# Edge strand and helix face: editing a minibinder for a Peptoniphilus hydrolase

An exposed edge of a β-sheet poses a particular chemical problem. Its backbone amides and carbonyls are well served by water, so a binder must offer precisely aligned hydrogen bonds in exchange, while also accommodating the greasy and charged side chains nearby. Our target, an alpha/beta domain hydrolase from Peptoniphilus, presents such a strand, flanked by helices and a loop.

Every structure and outcome here is a computational prediction, and none comes from an assay.

Target sequence: MKEIENKKLKGDKILINYVDEGSGTTLLFLHGNLVSHHYFKKEILEFKDRYRVVAPDTRGHGQSSFGSGPVNLDTLSDDLHMLIKSLGLKDIVLIGHSDGANIALKYLTKYDDVIGAVSLSGNISPKGLFRIPYLFFEMRRKITHFLGRFNKKYMERSILLSLITESQNISMEDLKKIKVPVLYIVGSKDIIDIDHTNKMVANTPKGSLYVAKGVGHHVLKNYLPAEKLIEEFVNTLIKK

Starting binder: MSIDLDDDEALERLIRRRLRSRGSTTRVRRDPDGRFVIGDGSLTVVPAEDESAEEFVRRLVALALAA

Predicted structure:
Amino acid sequence: MKEIENKKLKGDKILINYVDEGSGTTLLFLHGNLVSHHYFKKEILEFKDRYRVVAPDTRGHGQSSFGSGPVNLDTLSDDLHMLIKSLGLKDIVLIGHSDGANIALKYLTKYDDVIGAVSLSGNISPKGLFRIPYLFFEMRRKITHFLGRFNKKYMERSILLSLITESQNISMEDLKKIKVPVLYIVGSKDIIDIDHTNKMVANTPKGSLYVAKGVGHHVLKNYLPAEKLIEEFVNTLIKK
Amino acid sequence: MSIDLDDDEALERLIRRRLRSRGSTTRVRRDPDGRFVIGDGSLTVVPAEDESAEEFVRRLVALALAA
Repeated sequence: MKEIENKKLKGDKILINYVDEGSGTTLLFLHGNLVSHHYFKKEILEFKDRYRVVAPDTRGHGQSSFGSGPVNLDTLSDDLHMLIKSLGLKDIVLIGHSDGANIALKYLTKYDDVIGAVSLSGNISPKGLFRIPYLFFEMRRKITHFLGRFNKKYMERSILLSLITESQNISMEDLKKIKVPVLYIVGSKDIIDIDHTNKMVANTPKGSLYVAKGVGHHVLKNYLPAEKLIEEFVNTLIKK
Repeated sequence: MSIDLDDDEALERLIRRRLRSRGSTTRVRRDPDGRFVIGDGSLTVVPAEDESAEEFVRRLVALALAA
């Protein structure tokens, strides 16, 4: 098995770990809460032969530093912009799962240098989660916040969990500003309320929605056709 | 030739023709909100105001064939 090389980008008081393999249209993968680019290992290995695949560890995750200043979707989208500009990336499709999908959506409301995005189980408000999953994440956040009084790593984890439970600062009106196609994919058994997803799609000008029946939060892991659907979506974005 | 996104019947005919020419019999219908629903309903596609009918149909057909 060929090993994927970790690379580092040093920014202003931040160190971002990423992988960068292959060539051509850039597929930029954005992982969810408390994981790393390793979430996309299968996709990176499969797609690198046909595309340029880039997958950062977002701030405070994997081998990336936590940095200083506020940690929210604005900061995370600006980290992504720094990476995109520093690497000179072109013809970019953002592919985000969970928090990574939310970063991608926030990015699209602020910047216009990508050609499309895939949102896997994304949301723009904590109210988009079903009540019980929300309560479990908020309980985890509170416990880690309390433990953070004794250990700064727990405080940092609490801040990362707040990306789930606090406002993403993205409105339905913000989605109307998105100028590129967005493919939304959710499982029918997801922790994201389908009514919330339907509203996001309805407010996205070039939106598409695919609901994977019988599948939970981890569509790429548990729904084999998802990868083909993503690739066909990417192909609709490539210049003809 | 140009087809207006507001001419739902013309769009549906074009979509069905393009799917059929690719060997697909996937059904296409609209929901009460005017969105295009494909096959068993798993795929929904929304046209944009600044998207030409040809751009929309190309996008829809590609996703429908992949689904």

The binder has 67 residues, so the three-digit residue numbers below all belong to the target. In the starting model, the binder's Ser42, Thr44 and Val46 pair their backbones with the target's Val211, Leu209 and Gly207. On the binder's second helix, Leu63 and Ala66 meet the target helix bearing Leu229, while Arg59 reaches Lys206 and Ser208. Each mutant is made from the running best and compared with it.

## R35E+L43Q

R35E+L43Q is computed to be strongly unfavorable. Beforehand, the binder's Leu43 rests against the target's Tyr210, and Arg35 only grazes Asn198 and Ala202. The mutant cannot be placed reliably on the target. A polar glutamine is plausibly a poorer partner for the aromatic ring, though the charge reversal at 35 may also contribute.

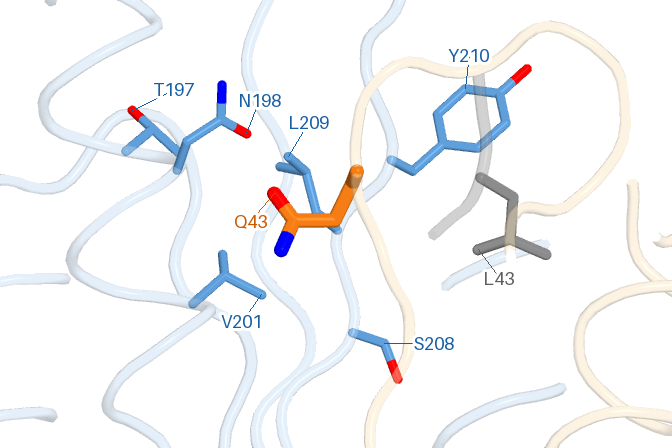
L43Q, laid onto the earlier design's pose near Ser208, Leu209 and Tyr210, with the old side chain gray, the new one orange and target residues blue. Dashes in these pictures mark polar contacts in a single prediction; only those that persist from model to model count as bonds in the text.

## P47V

P47V is computed to be favorable by a large margin and becomes the running best. Like the proline it replaces, this loop valine just brushes the target's Pro205. The gains lie elsewhere: Val46 now touches Val201, Glu51 lies against Lys206, and Arg58 hydrogen-bonds to the backbone of Thr236. Removing proline's ring may let the loop settle into a better fit.

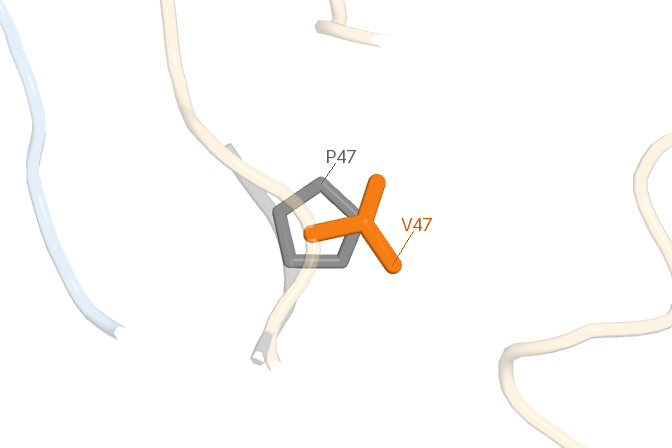
P47V, with no target residue close enough to be drawn.

## L43M+A62P

With L43M+A62P, the computed outcome is essentially unchanged, and neither edit is kept. Met43 holds on to Tyr210 and also reaches Leu229, while Pro62 sits closer against Thr236 than alanine does. Elsewhere, Glu51 leaves Lys206, Arg58 loses its hydrogen bond, and Arg59 trades Phe233 for Lys206. Position 43 apparently tolerates another nonpolar side chain, although any benefit could be masked by proline straining the helix.

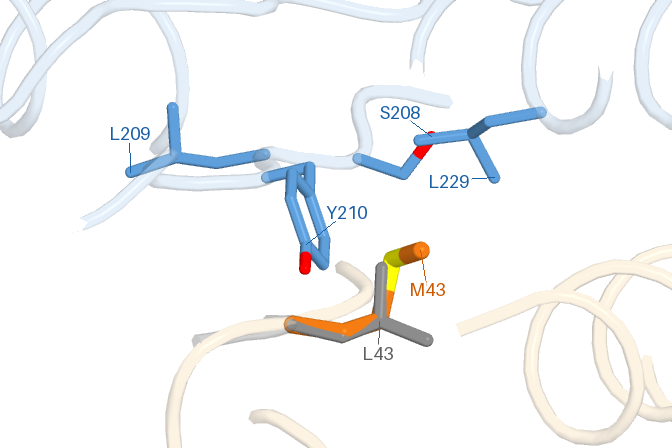
L43M beside the target's Ser208, Leu209, Tyr210 and Leu229.

## R58K+A67W

The pair R58K+A67W is computed to be very unfavorable. In the running best, Arg58 bonds to the Thr236 backbone and the terminal Ala67 tucks against Tyr210. The mutant has no dependable bound model. Tryptophan may be too bulky there, or lysine may not reproduce arginine's hydrogen bond.

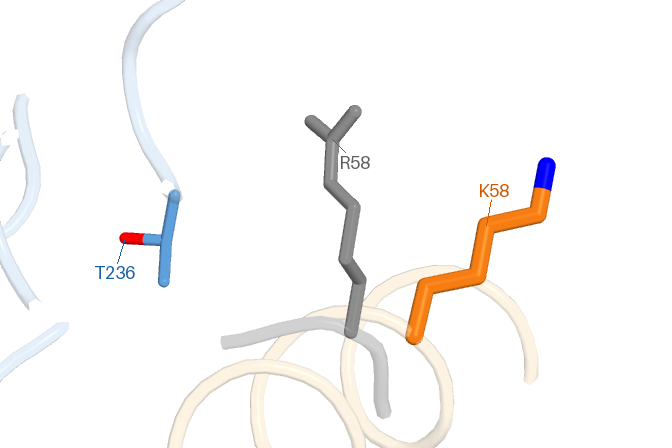
R58K near the target's Thr236.

## A48Q+R59E

A48Q+R59E is also computed to be sharply unfavorable. Ala48 ordinarily touches Lys206, while Arg59 stretches across Pro181, Phe233 and Thr236. After the edits, the binder's position is uncertain. Glutamate is shorter than arginine and could leave its charge against that largely nonpolar surface, but the larger residue at 48 may share responsibility.

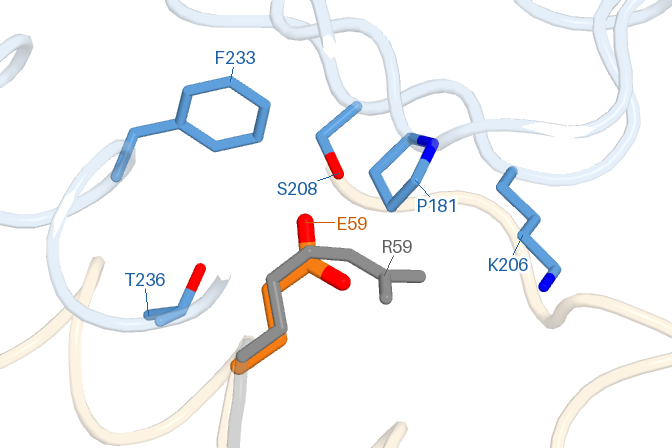
R59E among the target's Pro181, Lys206, Ser208, Phe233 and Thr236.

## R58Q

On its own, R58Q is computed to be unfavorable. Where arginine hydrogen-bonds to the backbone of Thr236, the shorter glutamine makes only glancing contact. Arg59 also slips off Phe233, and Leu63 off Leu229, suggesting that the lost bond helps seat the binder's helix in this design.

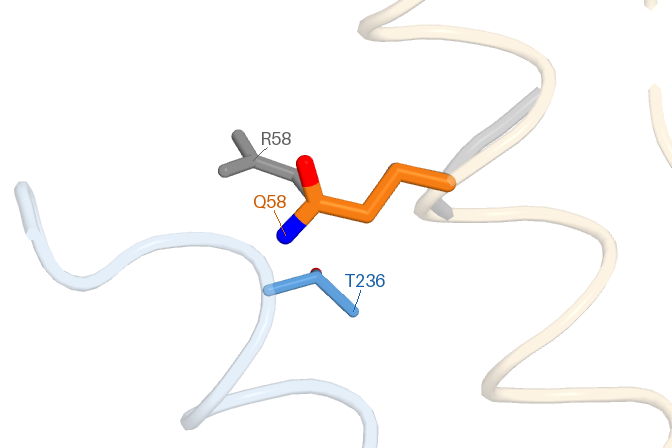
R58Q next to the target's Thr236.

## V46P

A large unfavorable change is computed for V46P. Val46 touches Val201 and Gly207 and forms a backbone hydrogen bond with the latter. Proline keeps only the packing against Gly207, and Arg59 loses Phe233. Proline has no amide hydrogen to donate and restricts the backbone, which probably disrupts this end of the strand pairing. An added hydrogen bond from Ser42 to Val211 does not compensate.

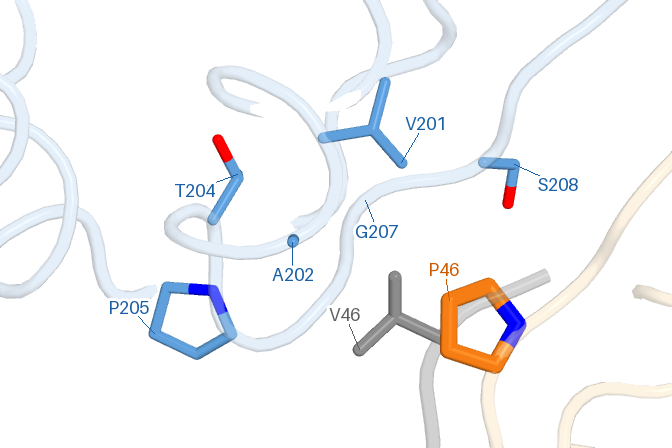
V46P beside the target's Val201, Thr204, Pro205 and Gly207.

## S21E

S21E is computed to be about neutral and is not carried forward. Neither serine nor glutamate at this position in the binder's first helix makes lasting contact with the target, so the added charge appears to matter little.

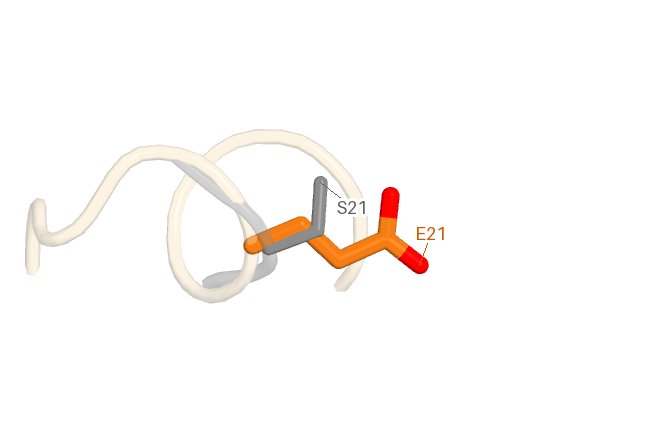
S21E, with no target residue within drawing range.

## L65A

The edit L65A is computed to be unfavorable. Neither side chain consistently touches the target, yet Arg59 moves off Phe233 and Thr236 and onto Lys206. The effect looks indirect: leucine may brace the second helix within the binder's own fold.

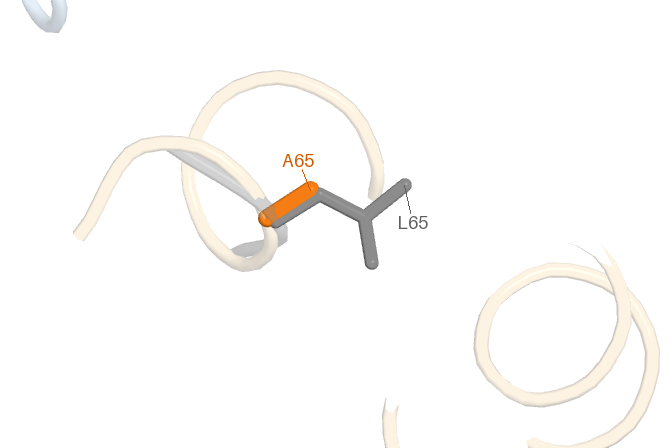
L65A, with no target residue near enough to show.

## T44L+V46E

T44L+V46E is computed to be heavily unfavorable. Both original residues join the target's strand through their backbones, Thr44 at Leu209 and Val46 at Gly207, and the mutant yields no trustworthy placement. Losing a strand-favoring threonine could loosen the pairing, and glutamate would bring a charge close to Val201 and the target's backbone carbonyls. The two effects cannot be separated here.

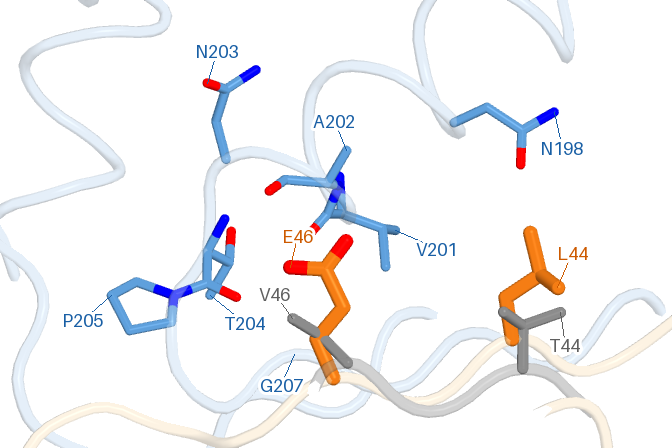
V46E and T44L, laid onto the earlier design's pose near the target's Asn198, Val201, Thr204 and Gly207.

## V46N+R58Q

Together, V46N+R58Q is computed to be favorable, and both edits enter the running best. Asn46 retains valine's backbone bond and packing with Gly207. In place of the nonpolar contact with Val201, it hydrogen-bonds to the backbones of Val201 and Thr204. Gln58 again only skims Thr236, and Arg59 shifts from Phe233 and Thr236 toward Lys206.

Because R58Q alone is unfavorable in the same parent, the gain points to V46N. Asparagine's short, neutral amide can donate hydrogen bonds to carbonyls where a target helix gives way to a loop, which the side chains of valine, proline and glutamate cannot.

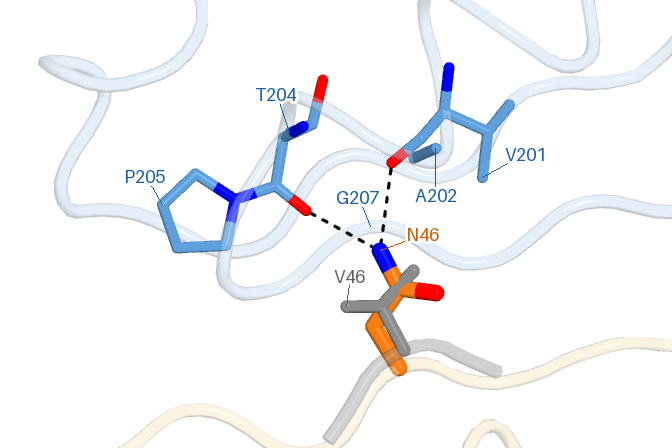
V46N with the target's Val201, Ala202, Thr204, Pro205 and Gly207.

## D50V+E51Y

For D50V+E51Y, the computed outcome is severely unfavorable. The binder's Glu51 normally lies along Lys206, with Asp50 at the fringe of the same lysine. The mutant's binding mode is unresolved. Removing both negative charges may cost attraction to that positive side chain, and the more hydrophobic replacements could also reshape the loop.

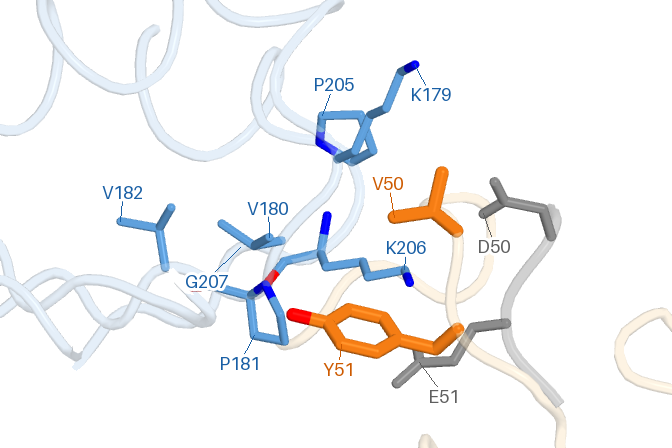
E51Y and D50V, laid onto the earlier design's pose near the target's Lys179, Pro181, Pro205 and Lys206.

## A62G+A66L

A62G+A66L is computed to be unfavorable. Leu66 meets the same Lys228, Leu229 and Glu232 as alanine, so its bulk wins no new partner. Gly62 gives up a faint contact with Thr236, and Ala67 comes away from Tyr210. Glycine may weaken the helix, or leucine may push its end outward.

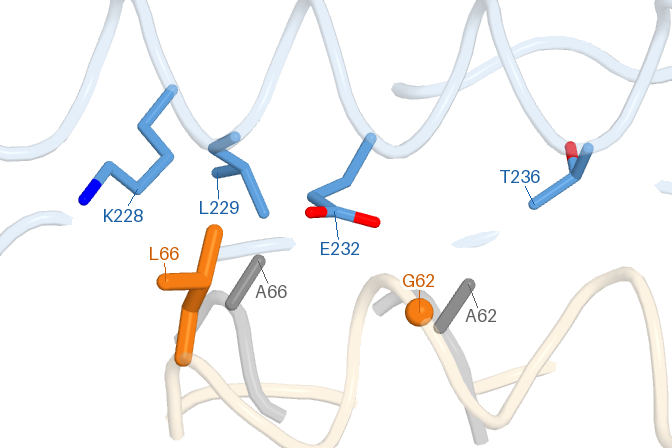
A66L and A62G facing the target's Lys228, Leu229, Glu232 and Thr236.

## L43G+R59H

The combination L43G+R59H is computed to be far less favorable than the running best. There, Leu43 covers Tyr210, while Arg59 touches Pro181 and Lys206 and hydrogen-bonds to Ser208. No convincing complex emerges for the mutant. Glycine removes a nonpolar side chain and histidine lacks arginine's reach, so either could explain the result.

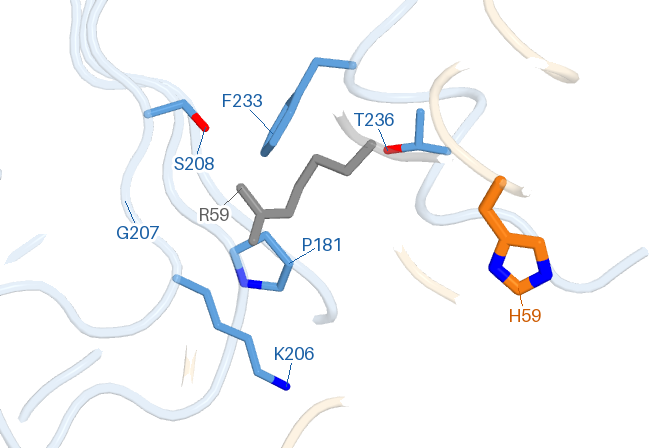
R59H, laid onto the earlier design's pose near the target's Pro181, Lys206, Ser208 and Phe233.

## E9A+S52A

E9A+S52A is computed to be favorable, and the running best takes on both edits. Neither position has a persistent target partner before or after. Arg59 does move, returning to Phe233 and releasing Lys206 and Ser208. The contacts do not explain how these edits help, or which one matters, though an effect on the binder's own fold is possible.

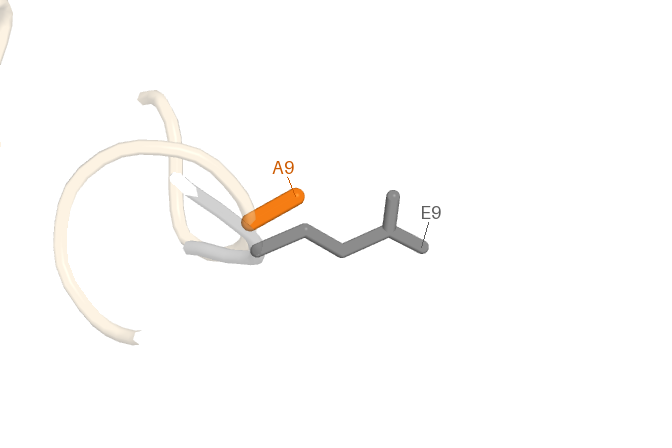
E9A, with no target residue close enough to appear.

## S42Y+R59W

S42Y+R59W is computed to be deeply unfavorable. Tyr42 preserves serine's backbone bond to Val211 but lies against that valine instead of Tyr210. Trp59 keeps Phe233, leaves Pro181, and spreads over Leu183, Ser208 and Thr236. Asp40 gains a backbone bond to Lys213, and Ala62 meets Glu232.

The binder's loop pays a price, however: Asn46 loses its packing with Gly207, Ala48 leaves Pro205, and Glu51 leaves Lys206. One or both aromatic rings may tilt the binder, gaining local contact at the expense of the overall fit.

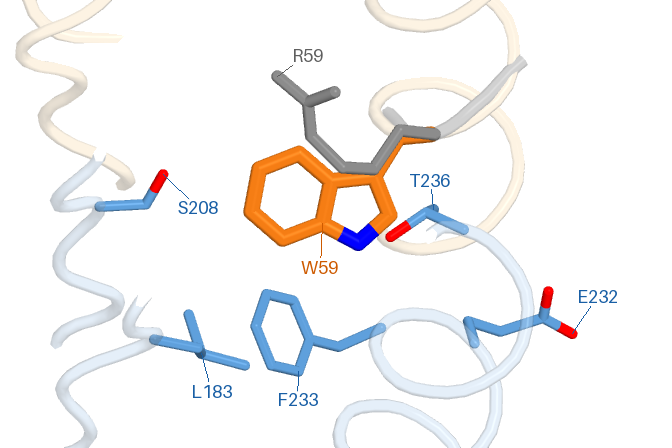
R59W, with the old binder laid onto the new pose, near the target's Leu183, Ser208, Phe233 and Thr236.

## S42R+L63K

A strongly unfavorable result is computed for S42R+L63K. In the running best, Ser42 touches Tyr210 and pairs with Val211, while Leu63 nestles among Leu183, Leu229 and Phe233. The mutant finds no well-defined position. Burying lysine's charge in that hydrophobic patch is a likely cost, and Arg42 could add crowding or repulsion near Lys213.

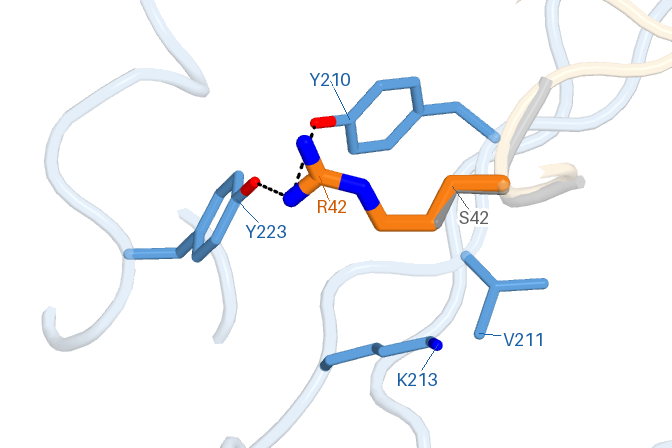
S42R near the target's Tyr210, Val211, Lys213 and Tyr223.

## T44Y

T44Y is computed to be unfavorable. Tyrosine maintains threonine's backbone bond to Leu209 and adds side-chain contact with it, so the contacts alone do not account for the decline. A compact, β-branched residue may simply support this strand better.

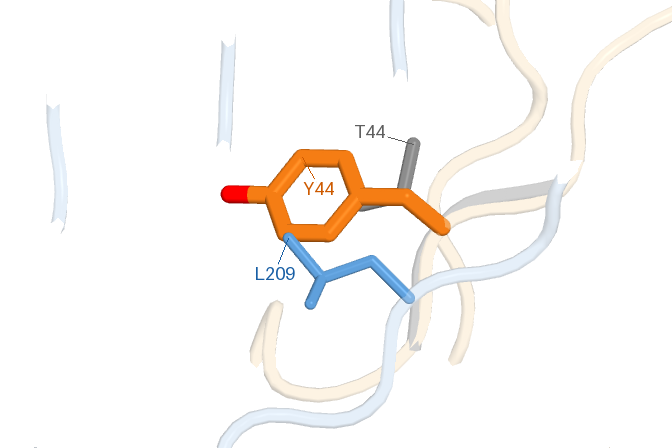
T44Y against the target's Leu209.

## What this target wants from a binder

The best design overall carries E9A+V46N+P47V+S52A+R58Q. It is computed to be far more favorable than the start, with a confidently modelled interface.

Final binder: MSIDLDDDAALERLIRRRLRSRGSTTRVRRDPDGRFVIGDGSLTVNVAEDEAAEEFVQRLVALALAA

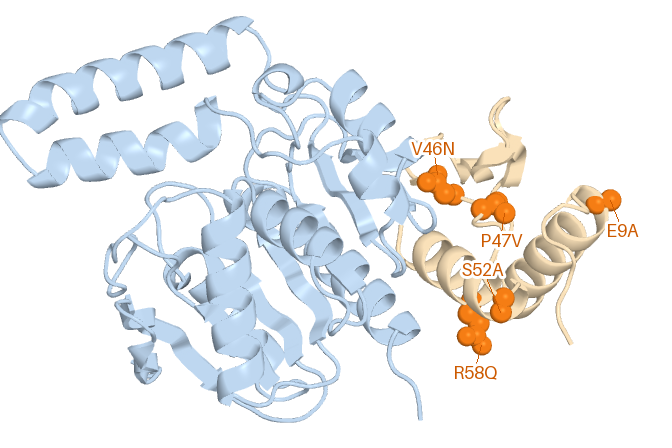
The whole final complex, with the target pale blue, the binder pale orange and the side chains that differ from the start as orange spheres.

The predictions favor a binder that pairs with the target's edge strand through positions 42, 44 and 46. Compact serine and threonine suit the first two, and asparagine at 46 adds hydrogen bonds to the backbones of Val201 and Thr204. A nonpolar residue at 43, leucine or possibly methionine, covers Tyr210. In the following loop, valine is strongly preferred to proline at 47, while Ala48 meets Pro205 and an acidic residue at 51 lies along Lys206.

On the second helix, the predictions favor a long, flexible arginine at 59 against Pro181 and Phe233, and a hydrophobic leucine at 63 among Leu183, Leu229 and Phe233. Small alanines at 66 and 67 fit against the target helix and Tyr210, and Leu65 seems to provide support from within. Gln58 is carried along with Asn46 and shows no benefit of its own.

The clearest things to avoid are proline at 46 or 47, tyrosine at 44, and trimming Leu65 to alanine. Paired edits also caution, less conclusively, against charge at 46 or 63, polar or missing side chains at 43, replacing Arg59, removing the loop's acidic residues, and adding bulk at 42, 66 or 67. In these models, extra contact at one position is no substitute for keeping the strand, loop and helix seated together.